Interviewer: The target is a nuclear transport factor 2 family protein from an unclassified Saccharopolyspora.

Target sequence: MTDSAQQQIQDVLNAYARACDTRDFDKLAQLVTDDVEIEREDGVHRGKEAFLRVYHQLLGDPEVWSKHLIVNVDVRVDGDSAEVASYFQAPMDKDGQGTIVFGEYADRFRRIDGRWWLSRKGIRIQRIFRADVLR

Starting minibinder: DEELREELVRRAKEYLTSGDMDRFEEVLDFAQRRFGANMLLRIARSLEGVDLSDPRARRFEDAVSMAQSAL

Every structure and outcome here is a computed prediction rather than a measurement.

The first round is R59L+A70L. Binder Arg59 lies against the target's like-charged Arg130 and forms a salt bridge with its Asp132, while binder Ala70 touches target Val101. Is this variant predicted to outperform its parent, the starting design?

Designer: No, it is predicted to do far worse, and no reliable bound arrangement emerges. Leucine may be too large at position 70, but the two mutations aren't separated here.

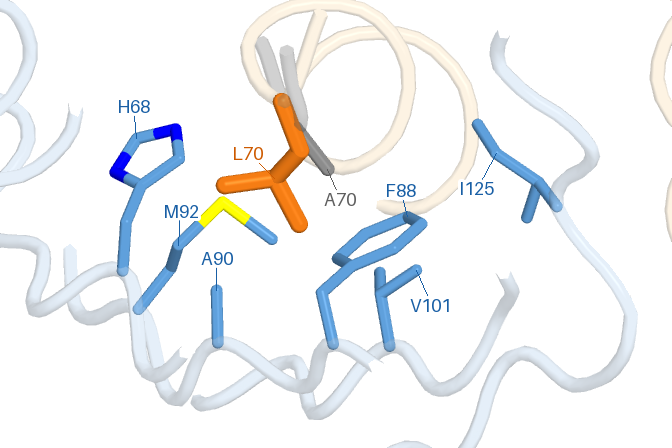
A70L near target Phe88, Met92 and Val101, with the old side chain gray, the new one orange and target residues blue. Throughout, dashed lines are the polar contacts of just the one model drawn; the text follows the consensus of the predictions, so the two can differ.

Interviewer: In A67E+S69T, Ala67 starts against target Ile128, and Ser69 hydrogen-bonds to the target's Leu58 backbone and, through its own backbone, to His68. Does the modelled fit improve?

Designer: No, predicted binding worsens. Glu67 adds target Val101 and Ile125 as neighbours, and Thr69 trades the Leu58 bond for contact with target Leu59, Val64 and Met92. Placing a charge among nonpolar side chains may cost more than the added packing returns.

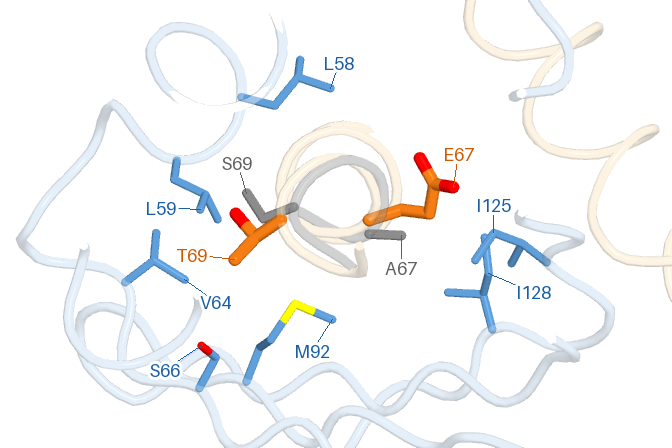
A67E+S69T beside target Leu58, Val64, Met92 and Ile128.

Interviewer: A67T+A70S replaces the alanines touching target Ile128 and Val101. Would a colleague be right to expect weaker binding?

Designer: Yes, it is predicted to weaken. Both contacts survive, and Thr67 also reaches Val101. The hydroxyls may give up water without finding partners on this greasy surface.

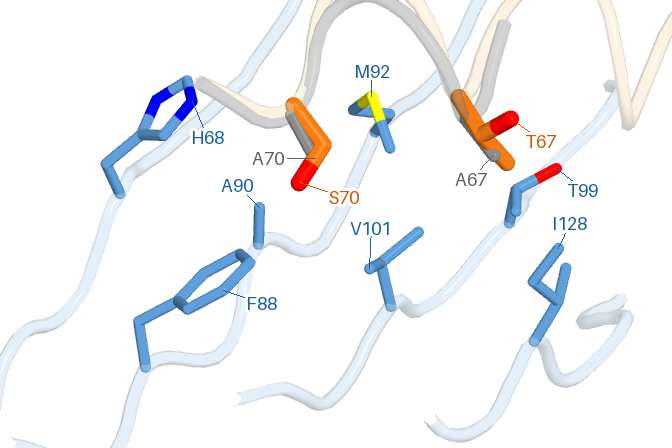
A67T+A70S near target Met92, Val101 and Ile128.

Interviewer: A67L+Q68A changes the alanine on target Ile128 and the glutamine hydrogen-bonded to target Arg40. A help, a hindrance or neither?

Designer: A large predicted hindrance, leaving the binder without a dependable placement. Crowding by Leu67 is plausible, though I can't separate it from the loss of Gln68.

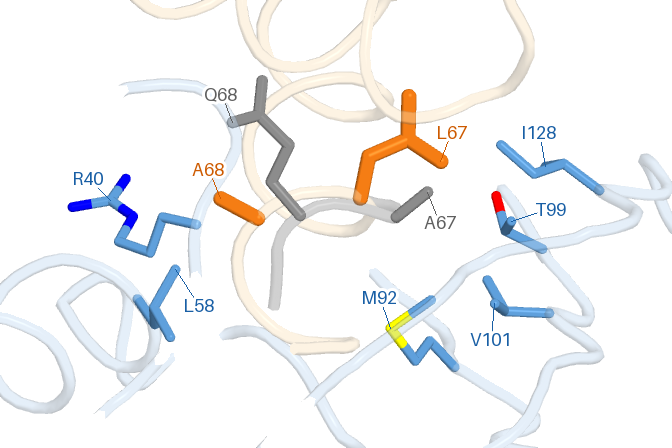
A67L+Q68A with target Arg40, Val101 and Ile128.

Interviewer: A70H alone replaces the methyl group resting on target Val101. Has computed binding improved over the parent?

Designer: No, it has declined sharply, and the complex is too uncertain for reading contacts. As a single mutation, it suggests that position 70 has little room, which also fits the earlier leucine.

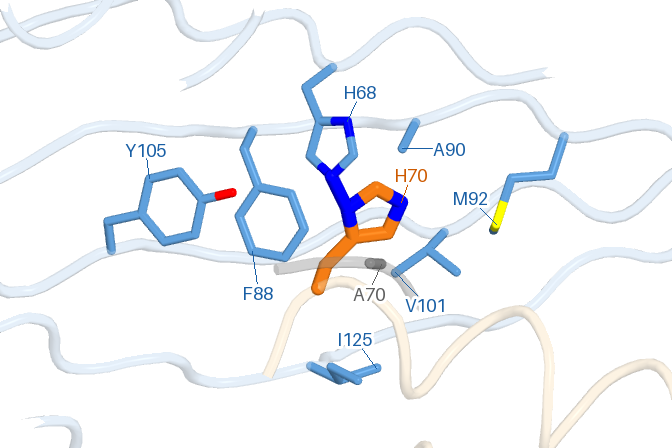
A70H among target His68, Phe88, Met92 and Val101.

Interviewer: R59E reverses the binder's charge beside target Arg130 and Asp132. Is it correct to expect it to beat the parent?

Designer: No, predicted performance is on par. Glu59 forms a salt bridge with Arg130 while the one to Asp132 goes, perhaps an even exchange. Binder Gln68 also loses its bond to target Arg40, so that bond looks dispensable.

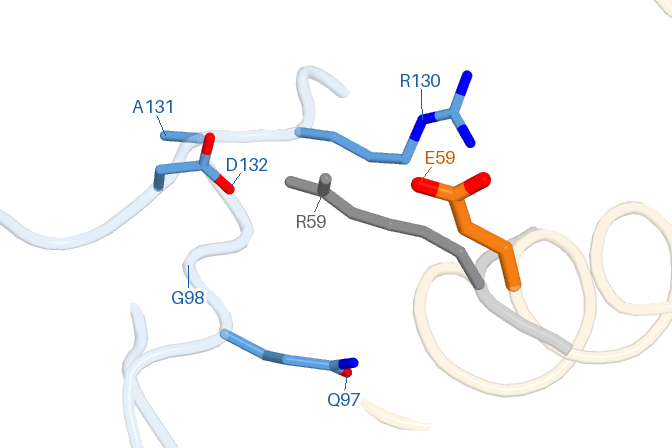
R59E beside target Arg130 and Asp132.

Interviewer: L71N alters the binder's terminal leucine, which nestles among target Tyr55, Leu58, Leu59 and Ile123 while its backbone hydrogen-bonds to target Tyr16, His68 and Tyr105. Does modelled complementarity improve?

Designer: No, predicted binding worsens. Asn71 keeps those backbone bonds and adds a hydrogen bond to target Arg40, but loses Leu59 and Ile123. The polar gain apparently doesn't repay the lost hydrophobic contact.

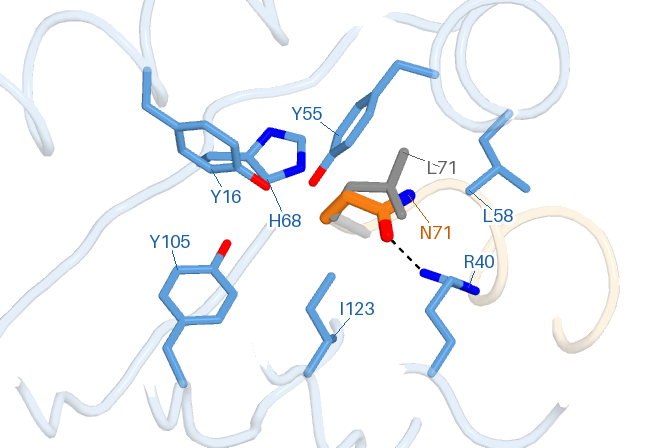
L71N among target Arg40, Tyr55, Leu58 and Ile123.

Interviewer: In M66Y+A70L, Met66 starts along target Val64, Met92, Asp93, Lys94 and Thr99, and Ala70 on target Val101. Suppose my colleague expects poorer binding. Do you agree?

Designer: Yes, far poorer in the prediction, with no trustworthy docking. Bulk at position 70 is again the suspect, so this says little about tyrosine at 66.

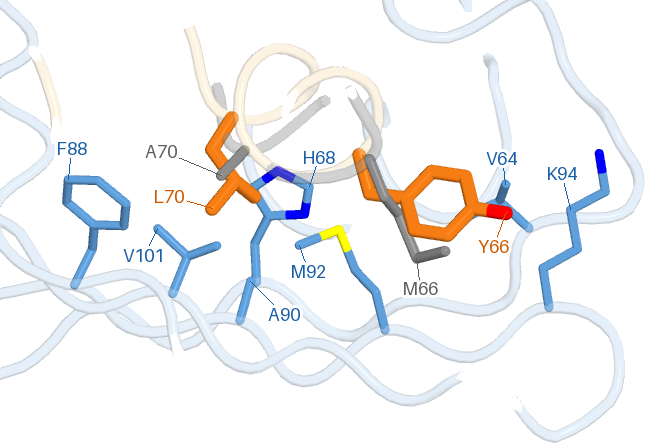
M66Y+A70L near target Val64, Met92, Lys94 and Val101.

Interviewer: L71F puts an aromatic ring where leucine meets target Tyr55, Leu58, Leu59 and Ile123. What's your verdict?

Designer: A hindrance, as modelled. Phe71 retains the backbone bonds and reaches target Ile38, but gives up Leu59. The pocket seems to select for shape as well as hydrophobicity.

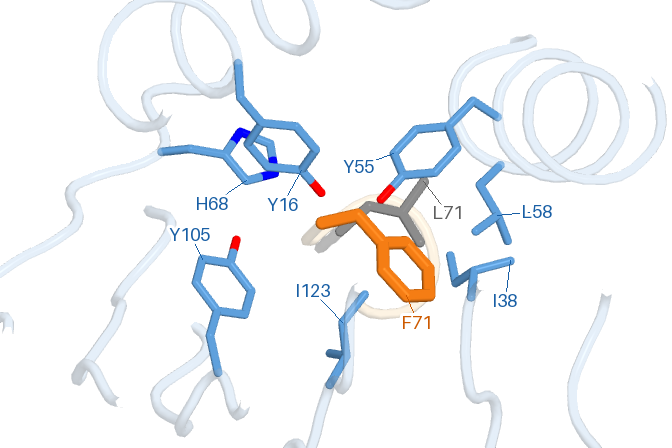
L71F among target Ile38, Tyr55, Leu58 and Ile123.

Interviewer: L41M+L71M changes that same pocket leucine along with binder Leu41, which rests on target Glu41. Is predicted binding better than the parent's?

Designer: No, it declines. Met41 shifts to target Ile125, while Met71 loses target Tyr55, Leu59 and the backbone bond to His68. A flexible, unbranched chain may fill the pocket less well, though Met41 could contribute.

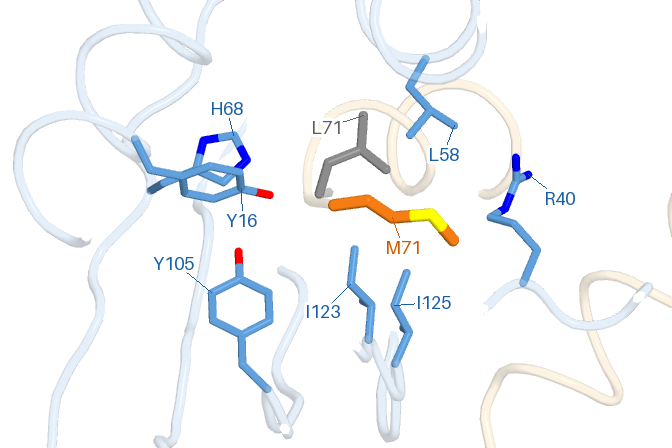
L71M with target Leu58, His68 and Ile123.

Interviewer: A67V+L71R replaces the alanine on target Ile128 and the leucine in the pocket. Is it fair to expect this to outperform the parent?

Designer: No, it is predicted to fall far short, without a credible binding geometry. Burying a long, charged arginine is a likely problem, and valine may also crowd position 67.

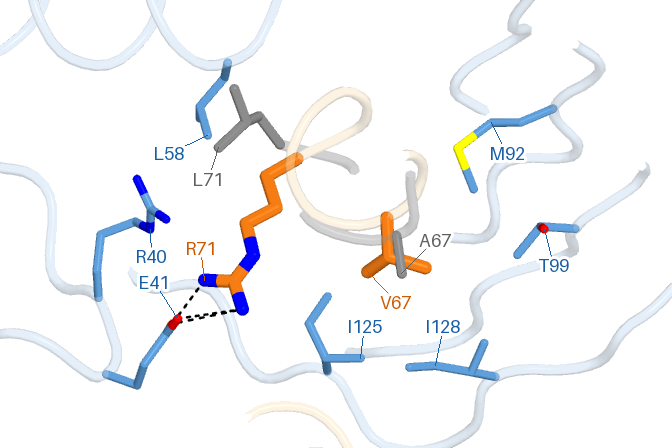
A67V+L71R near target Arg40, Leu58 and Ile128.

Interviewer: D62E+L71Q changes the pocket leucine and binder Asp62, which has no stable target contact. Does the computed fit improve?

Designer: No, predicted binding weakens. Glu62 only grazes target Gln97. Gln71 hydrogen-bonds to target Arg40 and touches its Ile123 and Ile125, but loses its Tyr55, Leu58, Leu59 and His68. As with asparagine, an amide seems a poor substitute for leucine.

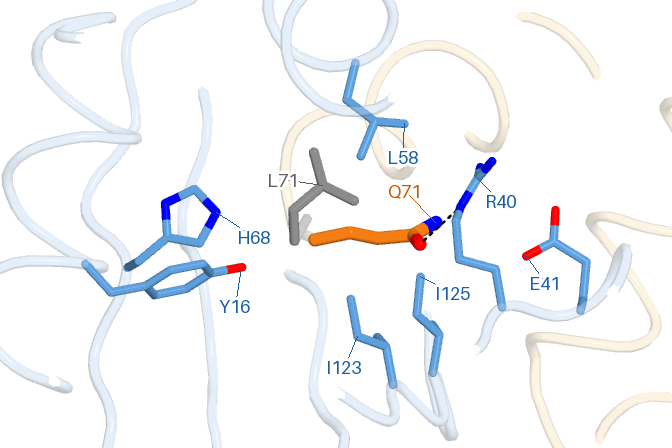
L71Q beside target Arg40, Ile123 and Ile125.

Interviewer: In N38D+S69M, Asn38 starts against target Glu41, and Ser69 has its hydrogen bonds to target Leu58 and His68. Would my colleague be right to expect poorer binding here?

Designer: No, it is predicted to bind far more strongly, and this pair becomes the parent. Asp38 keeps Glu41, adds contact with target Arg124 and Ile125, and hydrogen-bonds to the Ile125 backbone through both its side chain and its backbone. Met69 loses the Leu58 bond, keeps the one to His68 and lies against target Val64. Securing the edge of the target's strand and adding nonpolar contact could both help, but neither mutation is isolated.

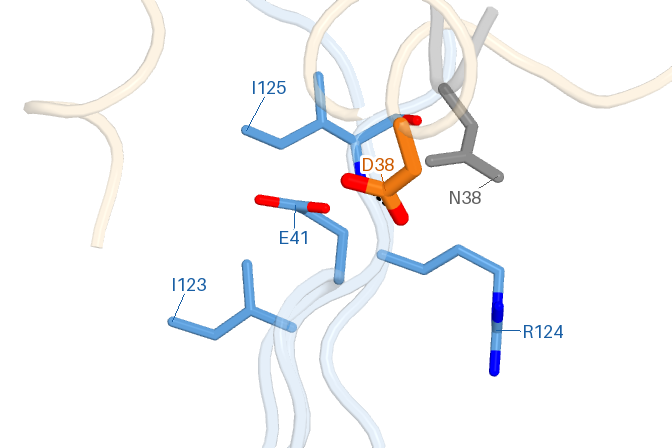
N38D beside target Glu41, Arg124 and Ile125.

Interviewer: On that parent, A37G trims an alanine that touches target Ile125 through Ile128 and makes backbone hydrogen bonds with Ile125 and Gln126. Help, hindrance or neither?

Designer: A predicted help, and it is carried forward. Gly37 gives up the packing but keeps the backbone bonds, and binder Leu40 now meets target Ile128. Removing the methyl may let the helix settle more comfortably against the strand.

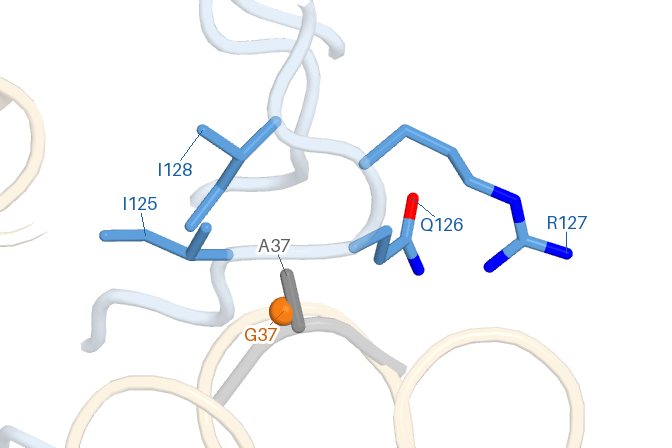
A37G along target Ile125, Gln126, Arg127 and Ile128.

Interviewer: Q68K replaces a glutamine that now only brushes target Arg40 and Leu58. Has modelled binding improved?

Designer: No, it is on a par, so the parent stays. Lys68 makes similarly faint contact, which probably explains the indifference.

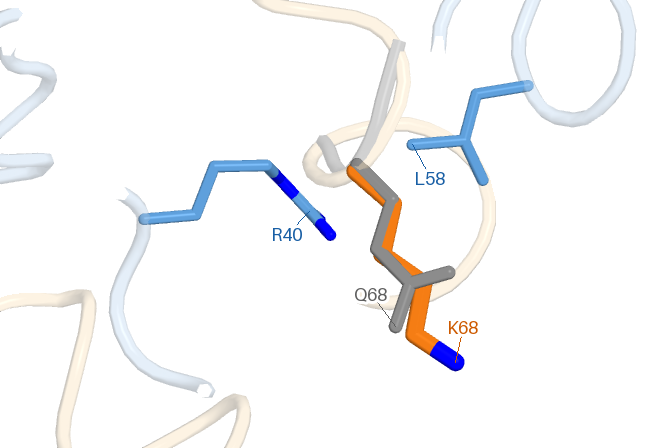
Q68K near target Arg40 and Leu58.

Interviewer: D62N removes the charge from binder Asp62, still without a steady partner on the target. Is it predicted to outperform the parent?

Designer: No, it comes out about level and isn't kept. Asn62 just skims target Gln97, so the position appears peripheral.

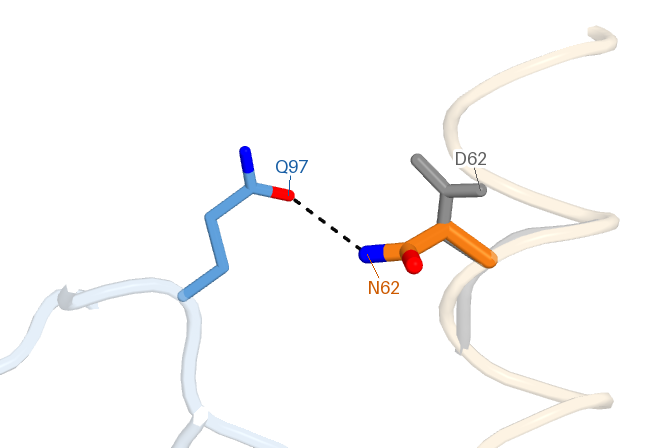
D62N near target Gln97.

Interviewer: Which design is best overall?

Designer: The one carrying A37G+N38D+S69M, with a confidently modelled interface and far better predicted binding than the start.

Its sequence: DEELREELVRRAKEYLTSGDMDRFEEVLDFAQRRFGGDMLLRIARSLEGVDLSDPRARRFEDAVSMAQMAL

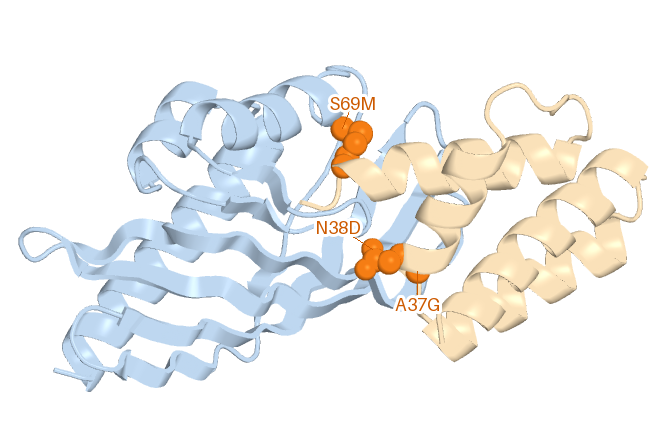
The final complex, with the target pale blue, the binder pale orange and the side chains changed by A37G+N38D+S69M as orange spheres.

Interviewer: What does this target want from a binder?

Designer: The predictions favor anchoring in two places. At the binder's tail, Leu71 fills a hydrophobic pocket while its backbone bonds to target Tyr16, His68 and Tyr105. Beside it, small Ala67 and Ala70 sit on target Ile128 and Val101, and binder Met66 and Met69 supply longer nonpolar side chains. At the target's strand around Ile125, the favored arrangement is binder Gly37 next to a hydrogen-bonding Asp38, though the aspartate's benefit is seen only together with Met69. Nearby, binder Arg45 forms a salt bridge with target Glu41.

The predictions argue against bulk at position 70 and against replacing Leu71, even with another hydrophobic residue. Larger or polar residues at 67 also look unfavorable, though that evidence comes entirely from paired mutations. Binder positions 59, 62 and 68 each tolerate a change of charge, with no predicted gain.